# Side-chain swaps in a nanobody against elongation factor 1-beta

Target, elongation factor 1-beta from Thermoplasmata: MAEIYSVYELFPDGDSADVATIAAAVAKAVPAGVEVKKTEVREHVFGLKKVYAEFLLNADDEMIGSKLEDALSGIEGVGSIECVSSTNV

Starting nanobody, numbered sequentially along the chain: QVQLVESGGGLVQAGGSLRLSCAASGIIFKDYSMAWYRQDPGKQRALVARISLKGRTKYDDSVKGRFTISRDNAKNTVHLQMNSLKPEDTAVYYCNAMNLRLAEEYWGQGTQVTVSS

Predicted structure:
């Protein structure tokens, strides 16, 4: 089984008040084949906040990365996402 | 360079309507949360309405049901439709643009709205 460990940051689409709700929604949003390893609300800059999350992906599905990104981008209140790292494990 | 240019302010009688417009240049508009703030003399600017990148809206309680914020990403504009205006809506209104990932914030120069009895 091929596995990928990926780290994402999720930025709110309107203001930072939504970040706790976004963080709580991550586990319900991920597609089959993705395990959530960590989810945190973190400080960004100038008092803004972001969601930091770590995932383990089953890479037997060649589309798993794009499925994860689509799911994360679809969380209500998420404006943008950024993959911070992605490592074969 | 970034510019936010407000228009549409002016003098109106109570019960009337105004439509504020803000034209943005120098930014990738779809990546910015857009808002209207107001400022009363001697006070800090206060949020009136915000529209997110994906079109979600938030309003100050005092304007809910009377004001509508909208955006047109093709024209790089944000609007505030102000209906059923009251004298207490009198203020300078500012356009605001915020990119929450890049932590970039820009302000317009403001437009005066005056509501007479």
């Amino acid at each position: 089984m091929a596995e990928i460990y990926s780290v994402y940051e999720l930025f709110p689409d309107g203001d930072s008040a939504d970040v706790a709700t976004i963080a709580a929604a991550v586990a319900k949003a991920v597609p089959a084949g993705v395990e959530v390893k960590k989810t945190e609300v973190r400080e960004h800059v100038f008092g803004l906040k972001k969601v930091y999350a770590e995932f383990l992906l089953n890479a037997d599905d060649e589309m798993i990365g794009s499925k994860l990104e689509d799911a994360l981008s679809g969380i209500e209140g998420v404006g943008s996402i950024e993959c911070v790292s992605s490592t074969n494990v | 360079q970034v510019q936010l240019v407000e228009s549409g302010g002016g003098l109106v009688q109570a019960g009337g309507s105004l439509r504020l417009s803000c034209a943005a240049s120098g930014i990738i508009f779809k990546d910015y949360s857009m808002a209207w703030y107001r400022q009363d003399p001697g006070k800090q600017r206060a949020l009136v309405a915000r529209i997110s990148l994906k079109g979600r809206t938030k309003y100050d309680d005092s304007v809910k049901g009377r004001f509508t914020i909208s955006r047109d990403n093709a024209k790089n504009t944000v609007h505030l439709q102000m209906n059923s205006l009251k004298p207490e809506d009198t203020a300078v209104y500012y356009c605001n643009a915020m990119n929450l990932r890049l932590a970039e914030e820009y302000w317009g120069q403001g437009t005066q709205v005056t509501v007479s009895s």

Nothing was measured in a laboratory, so every structure and effect described here is a computed prediction.

## Mutant 1

The starting nanobody, the first template, had Lys54 swapped to Phe and Arg56 to Tyr in its CDR2 loop. Lys54 had hydrogen-bonded to the target backbone at Ser73 and Val78, while Arg56 formed salt bridges with target Asp13 and Asp18. Predicted affinity was far lower. The mutant could not be placed reliably, perhaps because both positive charges had been removed beside an acidic loop.

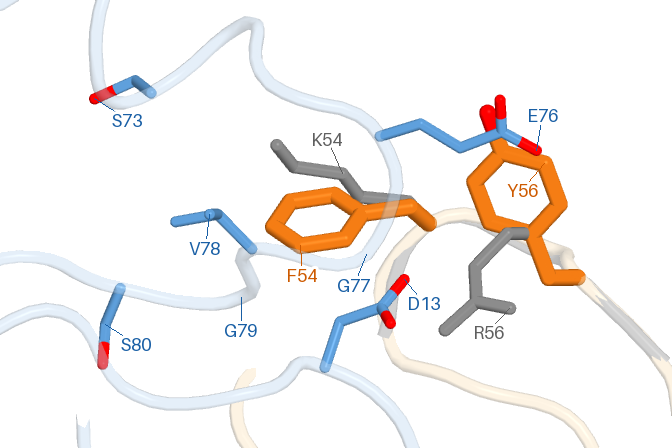
Lys54 to Phe and Arg56 to Tyr, overlaid on the template's pose near target Asp13, Ser73 and Val78, with old side chains gray, new ones orange and target residues blue. Each close-up shows one of several predicted models, with close polar atoms joined by dashes; the text follows the consensus of the predictions, so the two can differ.

## Mutant 2

In CDR3, Arg101 went to Phe and Ala103 to Trp. Arg101 had rested against target Phe11 and made a backbone hydrogen bond to His44, and Ala103 touched target Phe46. The pair was predicted to be severely damaging. No dependable complex emerged, suggesting that nearby aromatic residues do not guarantee room for more rings.

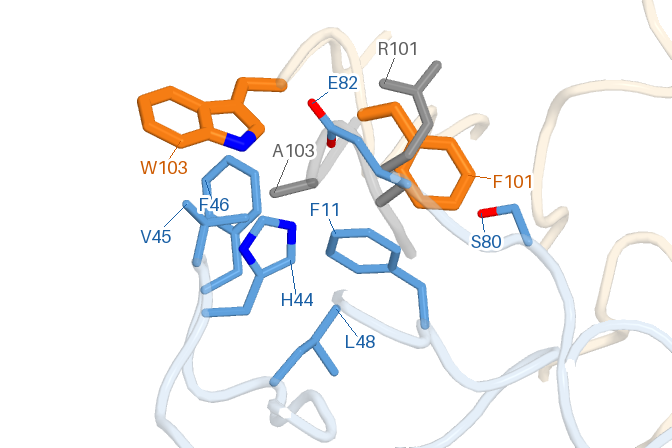
Arg101 to Phe and Ala103 to Trp, with target Phe11, His44 and Phe46.

## Mutant 3

This mutant combined Lys54 to Gly with Leu100 to Lys. Lys54 had reached the target backbone at Ser73 and Val78, and Leu100, in CDR3, lay along target Pro12 through Asp15. Predicted affinity fell steeply. The binding geometry was uncertain, but losing lysine's hydrogen bonds or putting charge into a packing position could each be costly.

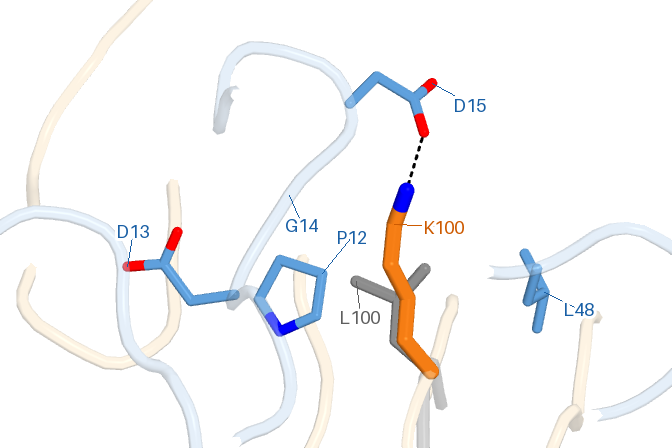
Leu100 to Lys beside target Pro12 through Asp15 and Leu48.

## Mutant 4

Ser33 in CDR1 changed to Thr, and Ser52 in CDR2 to Lys. The serines had hydrogen-bonded to the target's Gly14 backbone and Asp13, respectively. These swaps were predicted to do heavy damage. No trustworthy arrangement was found. Although lysine complements aspartate in charge, it may have been too long for this close approach.

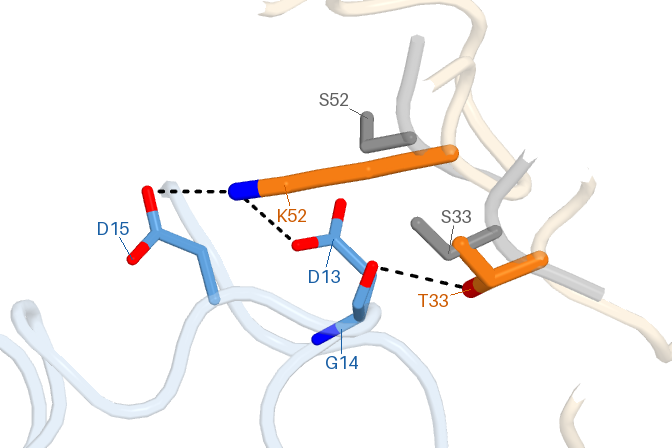
Ser52 to Lys and Ser33 to Thr facing target Asp13, Gly14 and Asp15.

## Mutant 5

The swaps were Ser52 to Thr and Leu53 to Tyr. Both old residues had hydrogen-bonded to target Asp13, Leu53 through its backbone, and the leucine also leaned on target Asp13 and Gly79. Predicted affinity ended up much lower.

Thr52 kept its bond, whereas Tyr53 left Asp13 and bonded to the target backbone at Gly79 and Ser80. CDR3 gained contacts, but the binder lost Ser33's hydrogen bond and Arg56's bridge to target Asp18. The added bulk probably displaced CDR2.

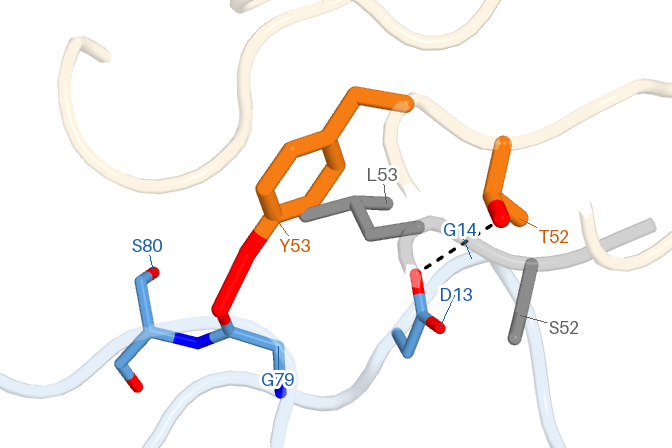
Leu53 to Tyr and Ser52 to Thr, with target Asp13, Gly79 and Ser80.

## Mutant 6

Next came Ser52 to Asn and Lys58 to Ile. Ser52 had bonded to target Asp13, and Lys58, in CDR2, had paired with target Asp15 and Asp18. The combination was predicted to be very damaging. The placement was unreliable, though isoleucine cannot form salt bridges and asparagine may have crowded the loop.

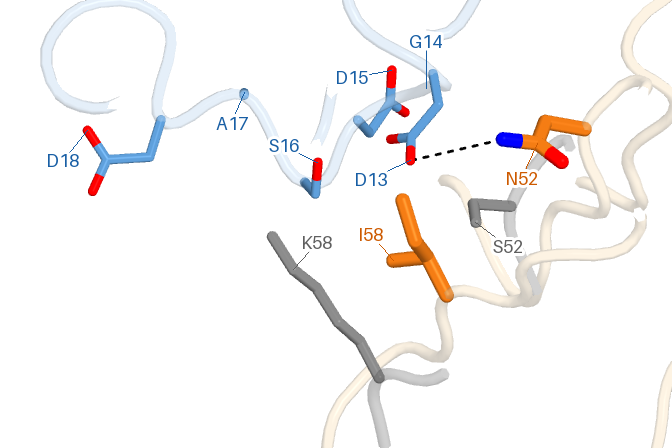
Lys58 to Ile and Ser52 to Asn along target Asp13 through Asp18.

## Mutant 7

Two CDR2 swaps, Arg50 to His and Ser52 to His, were tried together. Arg50 had touched target Gly14 and formed a salt bridge with Asp15, while Ser52 bonded to target Asp13. Predicted affinity dropped sharply, and no convincing complex formed. Mostly neutral histidine is probably a poor substitute for arginine's charge or serine's small size.

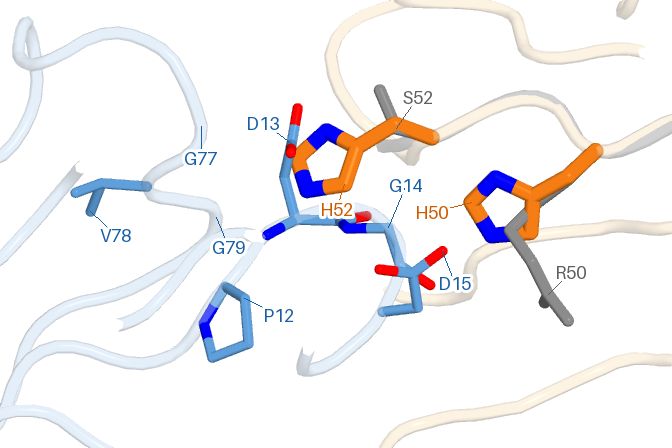
Ser52 to His and Arg50 to His, overlaid on the template's pose near target Asp13, Gly14 and Asp15.

## Mutant 8

Leu53 to Tyr was paired with Ala103 to Asn. Leu53 had contacted target Asp13 and Gly79, and Ala103 target Phe46. The predicted damage was again large. Without a reliable structure the cause stayed unclear, although tyrosine added bulk and asparagine brought a polar group to a nonpolar contact.

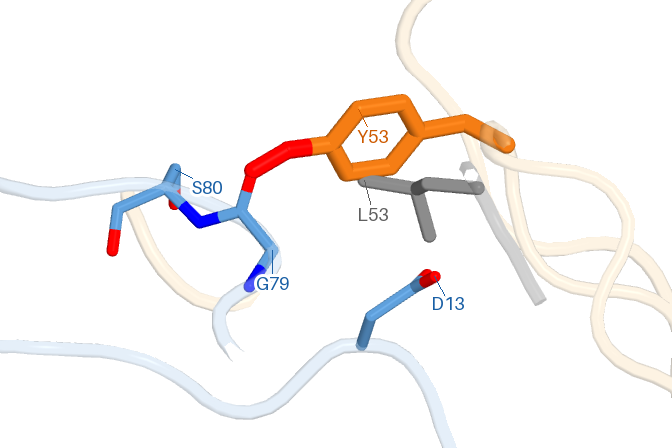
Leu53 to Tyr near target Asp13, Gly79 and Ser80.

## Mutant 9

Ser52 to Lys and Leu53 to Tyr replaced neighbours that had both hydrogen-bonded to target Asp13. Predicted affinity was far below the template's. The mutant found no credible position on the target, consistent with limited room at this part of CDR2.

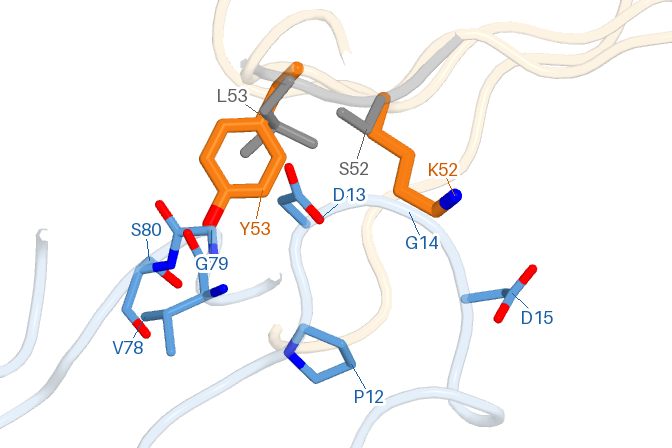
Ser52 to Lys and Leu53 to Tyr, overlaid on the template's pose near target Asp13, Gly14 and Gly79.

## Mutant 10

The same neighbours, both bonded to target Asp13, were changed by Ser52 to Gly and Leu53 to Val. This was predicted to be advantageous, and the mutant became the template.

Gly52 only grazed the target, while Val53 kept a backbone bond to Asp13 and the contact with Gly79. Binder Met98 and Leu100 gained packing against target Phe46 and Phe11, respectively. Ser33's hydrogen bond was lost, as were the bridges from Arg50 to target Asp15 and Arg56 to target Asp13. Smaller side chains may have let the nanobody settle into a better overall fit.

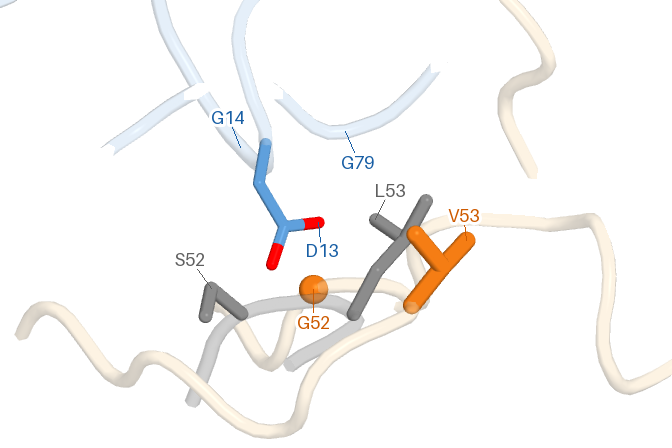
Leu53 to Val and Ser52 to Gly, with target Asp13, Gly14 and Gly79.

## Mutant 11

The new template received Gly52 to Ser and Val53 to Ile. Gly52 had brushed target Asp13 and Gly14, and Val53 had bonded to Asp13 and touched Gly79. Predicted affinity was lower.

Ser52 regained its hydrogen bond and binder Arg50 its salt bridge, but Ile53 missed Gly79 and binder Met98 lost target Leu48. Fit apparently mattered more than the restored polar contacts.

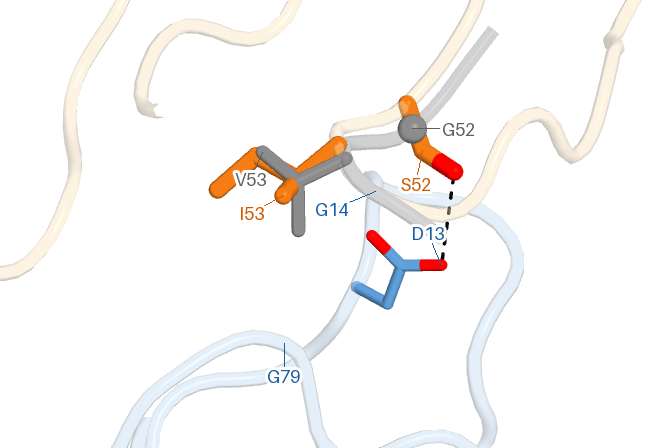
Val53 to Ile and Gly52 to Ser beside target Asp13, Gly14 and Gly79.

## Mutant 12

Lys54 went to Arg and Arg101 to Tyr. In this template Lys54 bonded to target Asp13, Ser73 and Val78 and touched Gly79, while Arg101 lay against target Phe11 and Glu82. The pair was predicted to be highly damaging.

Arg54 kept the Ser73 and Val78 bonds but lost Asp13 and Gly79. Tyr101 retained its packing without a charge to complement Glu82. Either change could have been responsible.

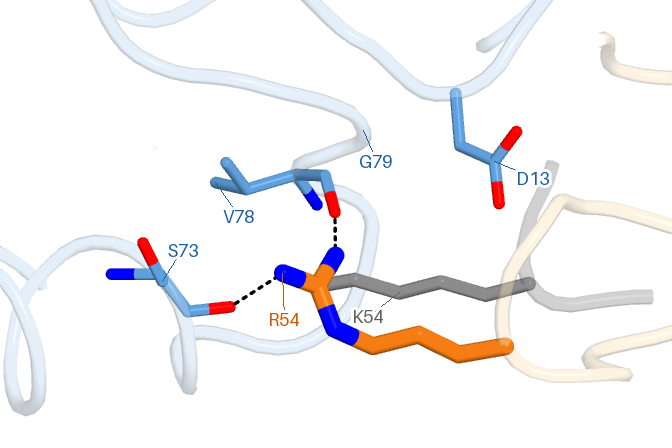
Lys54 to Arg among target Asp13, Ser73, Val78 and Gly79.

## Mutant 13

Val53 to Phe accompanied Lys54 to Arg. Both old residues had contacted target Asp13 and Gly79, with Lys54 also bonding to target Ser73 and Val78. A large fall in predicted affinity followed. All those contacts survived, and Arg54 added a bond to the Gly79 backbone, so the contacts did not explain the result.

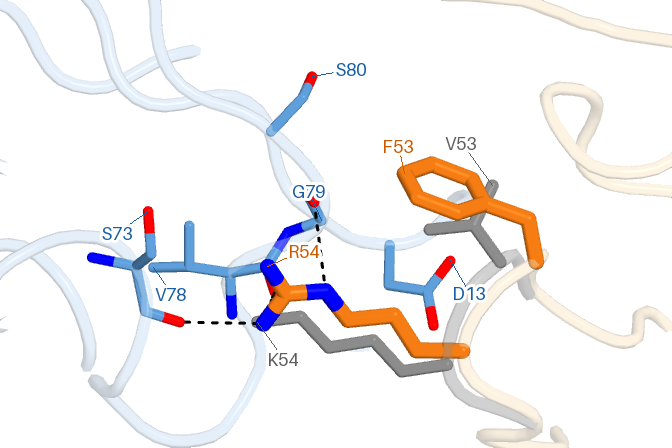
Lys54 to Arg and Val53 to Phe, with target Asp13, Ser73, Val78 and Gly79.

## Mutant 14

Ser33 became Leu and Gly52 became Arg. Each old residue had only skimmed the target around Gly14. Predicted affinity was much lower.

Leu33 made little contact, while Arg52 bonded to the target's Asp13 backbone and formed a salt bridge with Asp18. However, binder Arg50, Val53 and Lys58 all lost packing, suggesting that the larger side chains pushed their neighbours away.

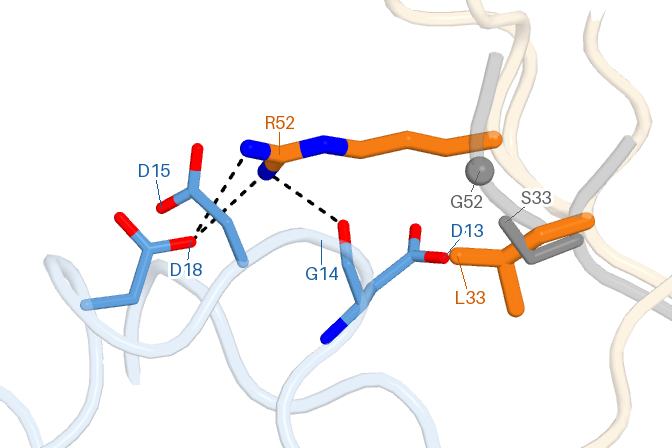
Gly52 to Arg and Ser33 to Leu near target Asp13, Gly14 and Asp18.

## Mutant 15

The swaps were Gly55 to Asn in CDR2 and Ala103 to Phe. Gly55 had lightly touched target Asp13, and Ala103 now sat against target Val45. The predicted effect was damaging. Asn55 remained marginal, Phe103 added target His44, and binder Arg56 reached target Gly77. These gains left the decline unexplained, though replacing glycine can strain a turn.

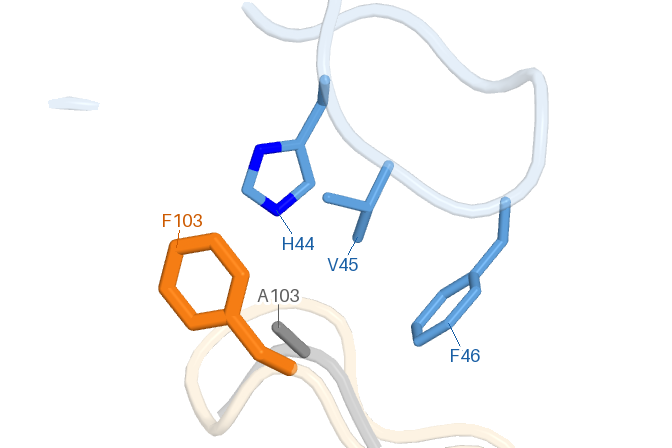
Ala103 to Phe against target His44, Val45 and Phe46.

## Mutant 16

Val53 changed to Glu, and Asn99 in CDR3 to Ser. Val53 had bonded to target Asp13 and touched Gly79, whereas Asn99 had no consistent target contact. Predicted affinity was higher, making this the template.

Glu53 kept the backbone bond and added a hydrogen bond to the target's Gly14 backbone, despite sitting near the like charge of Asp13. Ser99 just brushed target Phe46. Binder Arg50 recovered its bridge to target Asp15, and Arg56 gained a backbone bond to Asp13. These bonds may have outweighed the repulsion, but neither swap was tested alone.

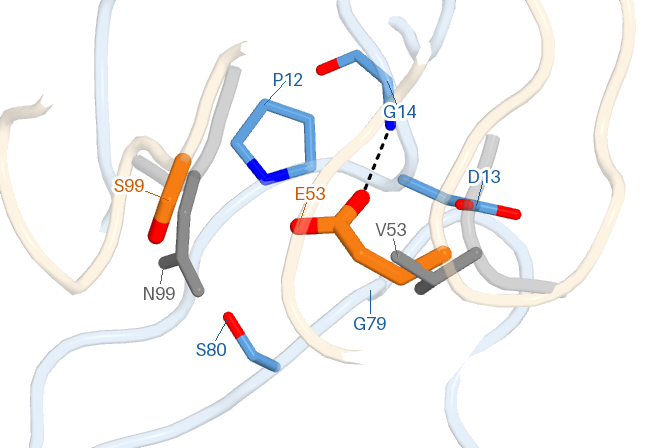
Val53 to Glu and Asn99 to Ser, with target Asp13, Gly14 and Gly79.

## Mutant 17

Lys30 to Arg in CDR1 was combined with Arg56 to Tyr. Lys30 had no lasting target contact, while Arg56 now hydrogen-bonded to target Asp13 and Ser16 without forming salt bridges. The pair was predicted to be advantageous and was carried into the template.

Arg30 stayed out of contact. Tyr56 kept the backbone bond to Asp13, lay along target Asp13 through Ser16 and hydrogen-bonded to Asp15, and binder Gly55 gained a backbone bond to Asp13. This coverage probably helped. In mutant 1, the same tyrosine had displaced salt bridges and come with the loss of Lys54, which may explain the contrast.

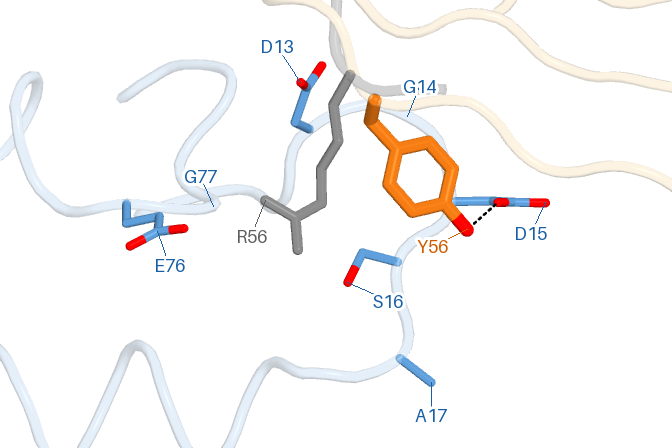
Arg56 to Tyr along target Asp13, Gly14, Asp15 and Ser16.

## Mutant 18

Tyr56 went to Val and Arg101 to Tyr. Tyr56 had covered target Asp13 through Ser16, and Arg101 had touched target Phe11 and Ser80 and formed a salt bridge with Glu82. Predicted affinity was far lower.

Val56 made no stable contact, and Tyr101 kept the packing but lost the bridge. Binder Glu53 also lost its bond to target Gly14. Both loops probably suffered, one from shorter reach and the other from lost charge.

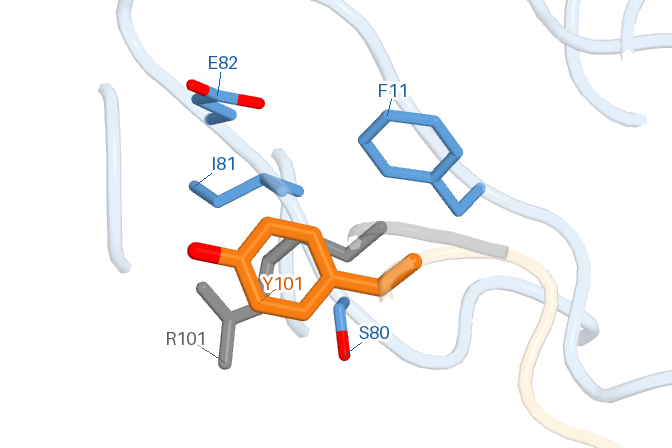
Arg101 to Tyr beside target Phe11, Ser80 and Glu82.

## The resulting design

Mutant 17 was the best overall, with a confidently modelled interface and much higher predicted affinity than the start. It carried Lys30 to Arg, Ser52 to Gly, Leu53 to Glu, Arg56 to Tyr and Asn99 to Ser.

Final sequence: QVQLVESGGGLVQAGGSLRLSCAASGIIFRDYSMAWYRQDPGKQRALVARIGEKGYTKYDDSVKGRFTISRDNAKNTVHLQMNSLKPEDTAVYYCNAMSLRLAEEYWGQGTQVTVSS

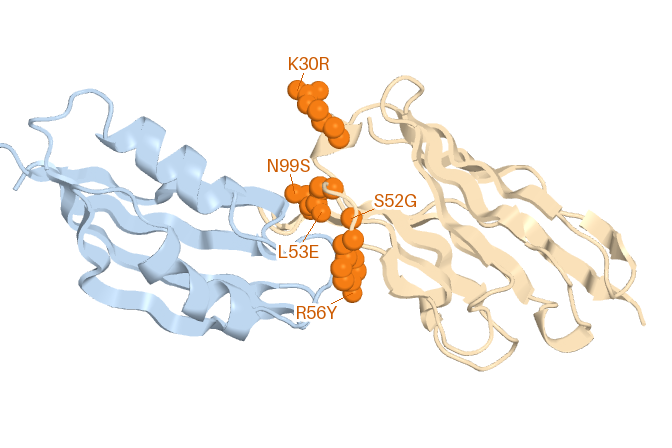
The whole final complex, with the target pale blue, the binder pale orange and side chains differing from the start shown as orange spheres.

## What the predictions favor

The predictions favor a CDR2 that fits closely around the target's Asp13 to Ser16 loop, with binder residues 53 through 56 making backbone hydrogen bonds to Asp13. That means Gly at 52, Glu at 53 and, in this setting, Tyr at 56. Arg50 and Lys58 supply positive charge to target Asp15, and Lys54 reaches the target backbone at Ser73 and Val78.

In CDR3, they favor nonpolar Met98 and Leu100 against the target patch of Phe11, Pro12, Phe46 and Leu48. Arg101 pairs with target Glu82, and small Ala103 sits against target Val45.

They argue against bulk at binder positions 33, 52 and 103, aromatic rings at 53 or 101, and replacing Lys54, even with arginine. Because every mutant carried two swaps, these preferences remain inferences about combinations.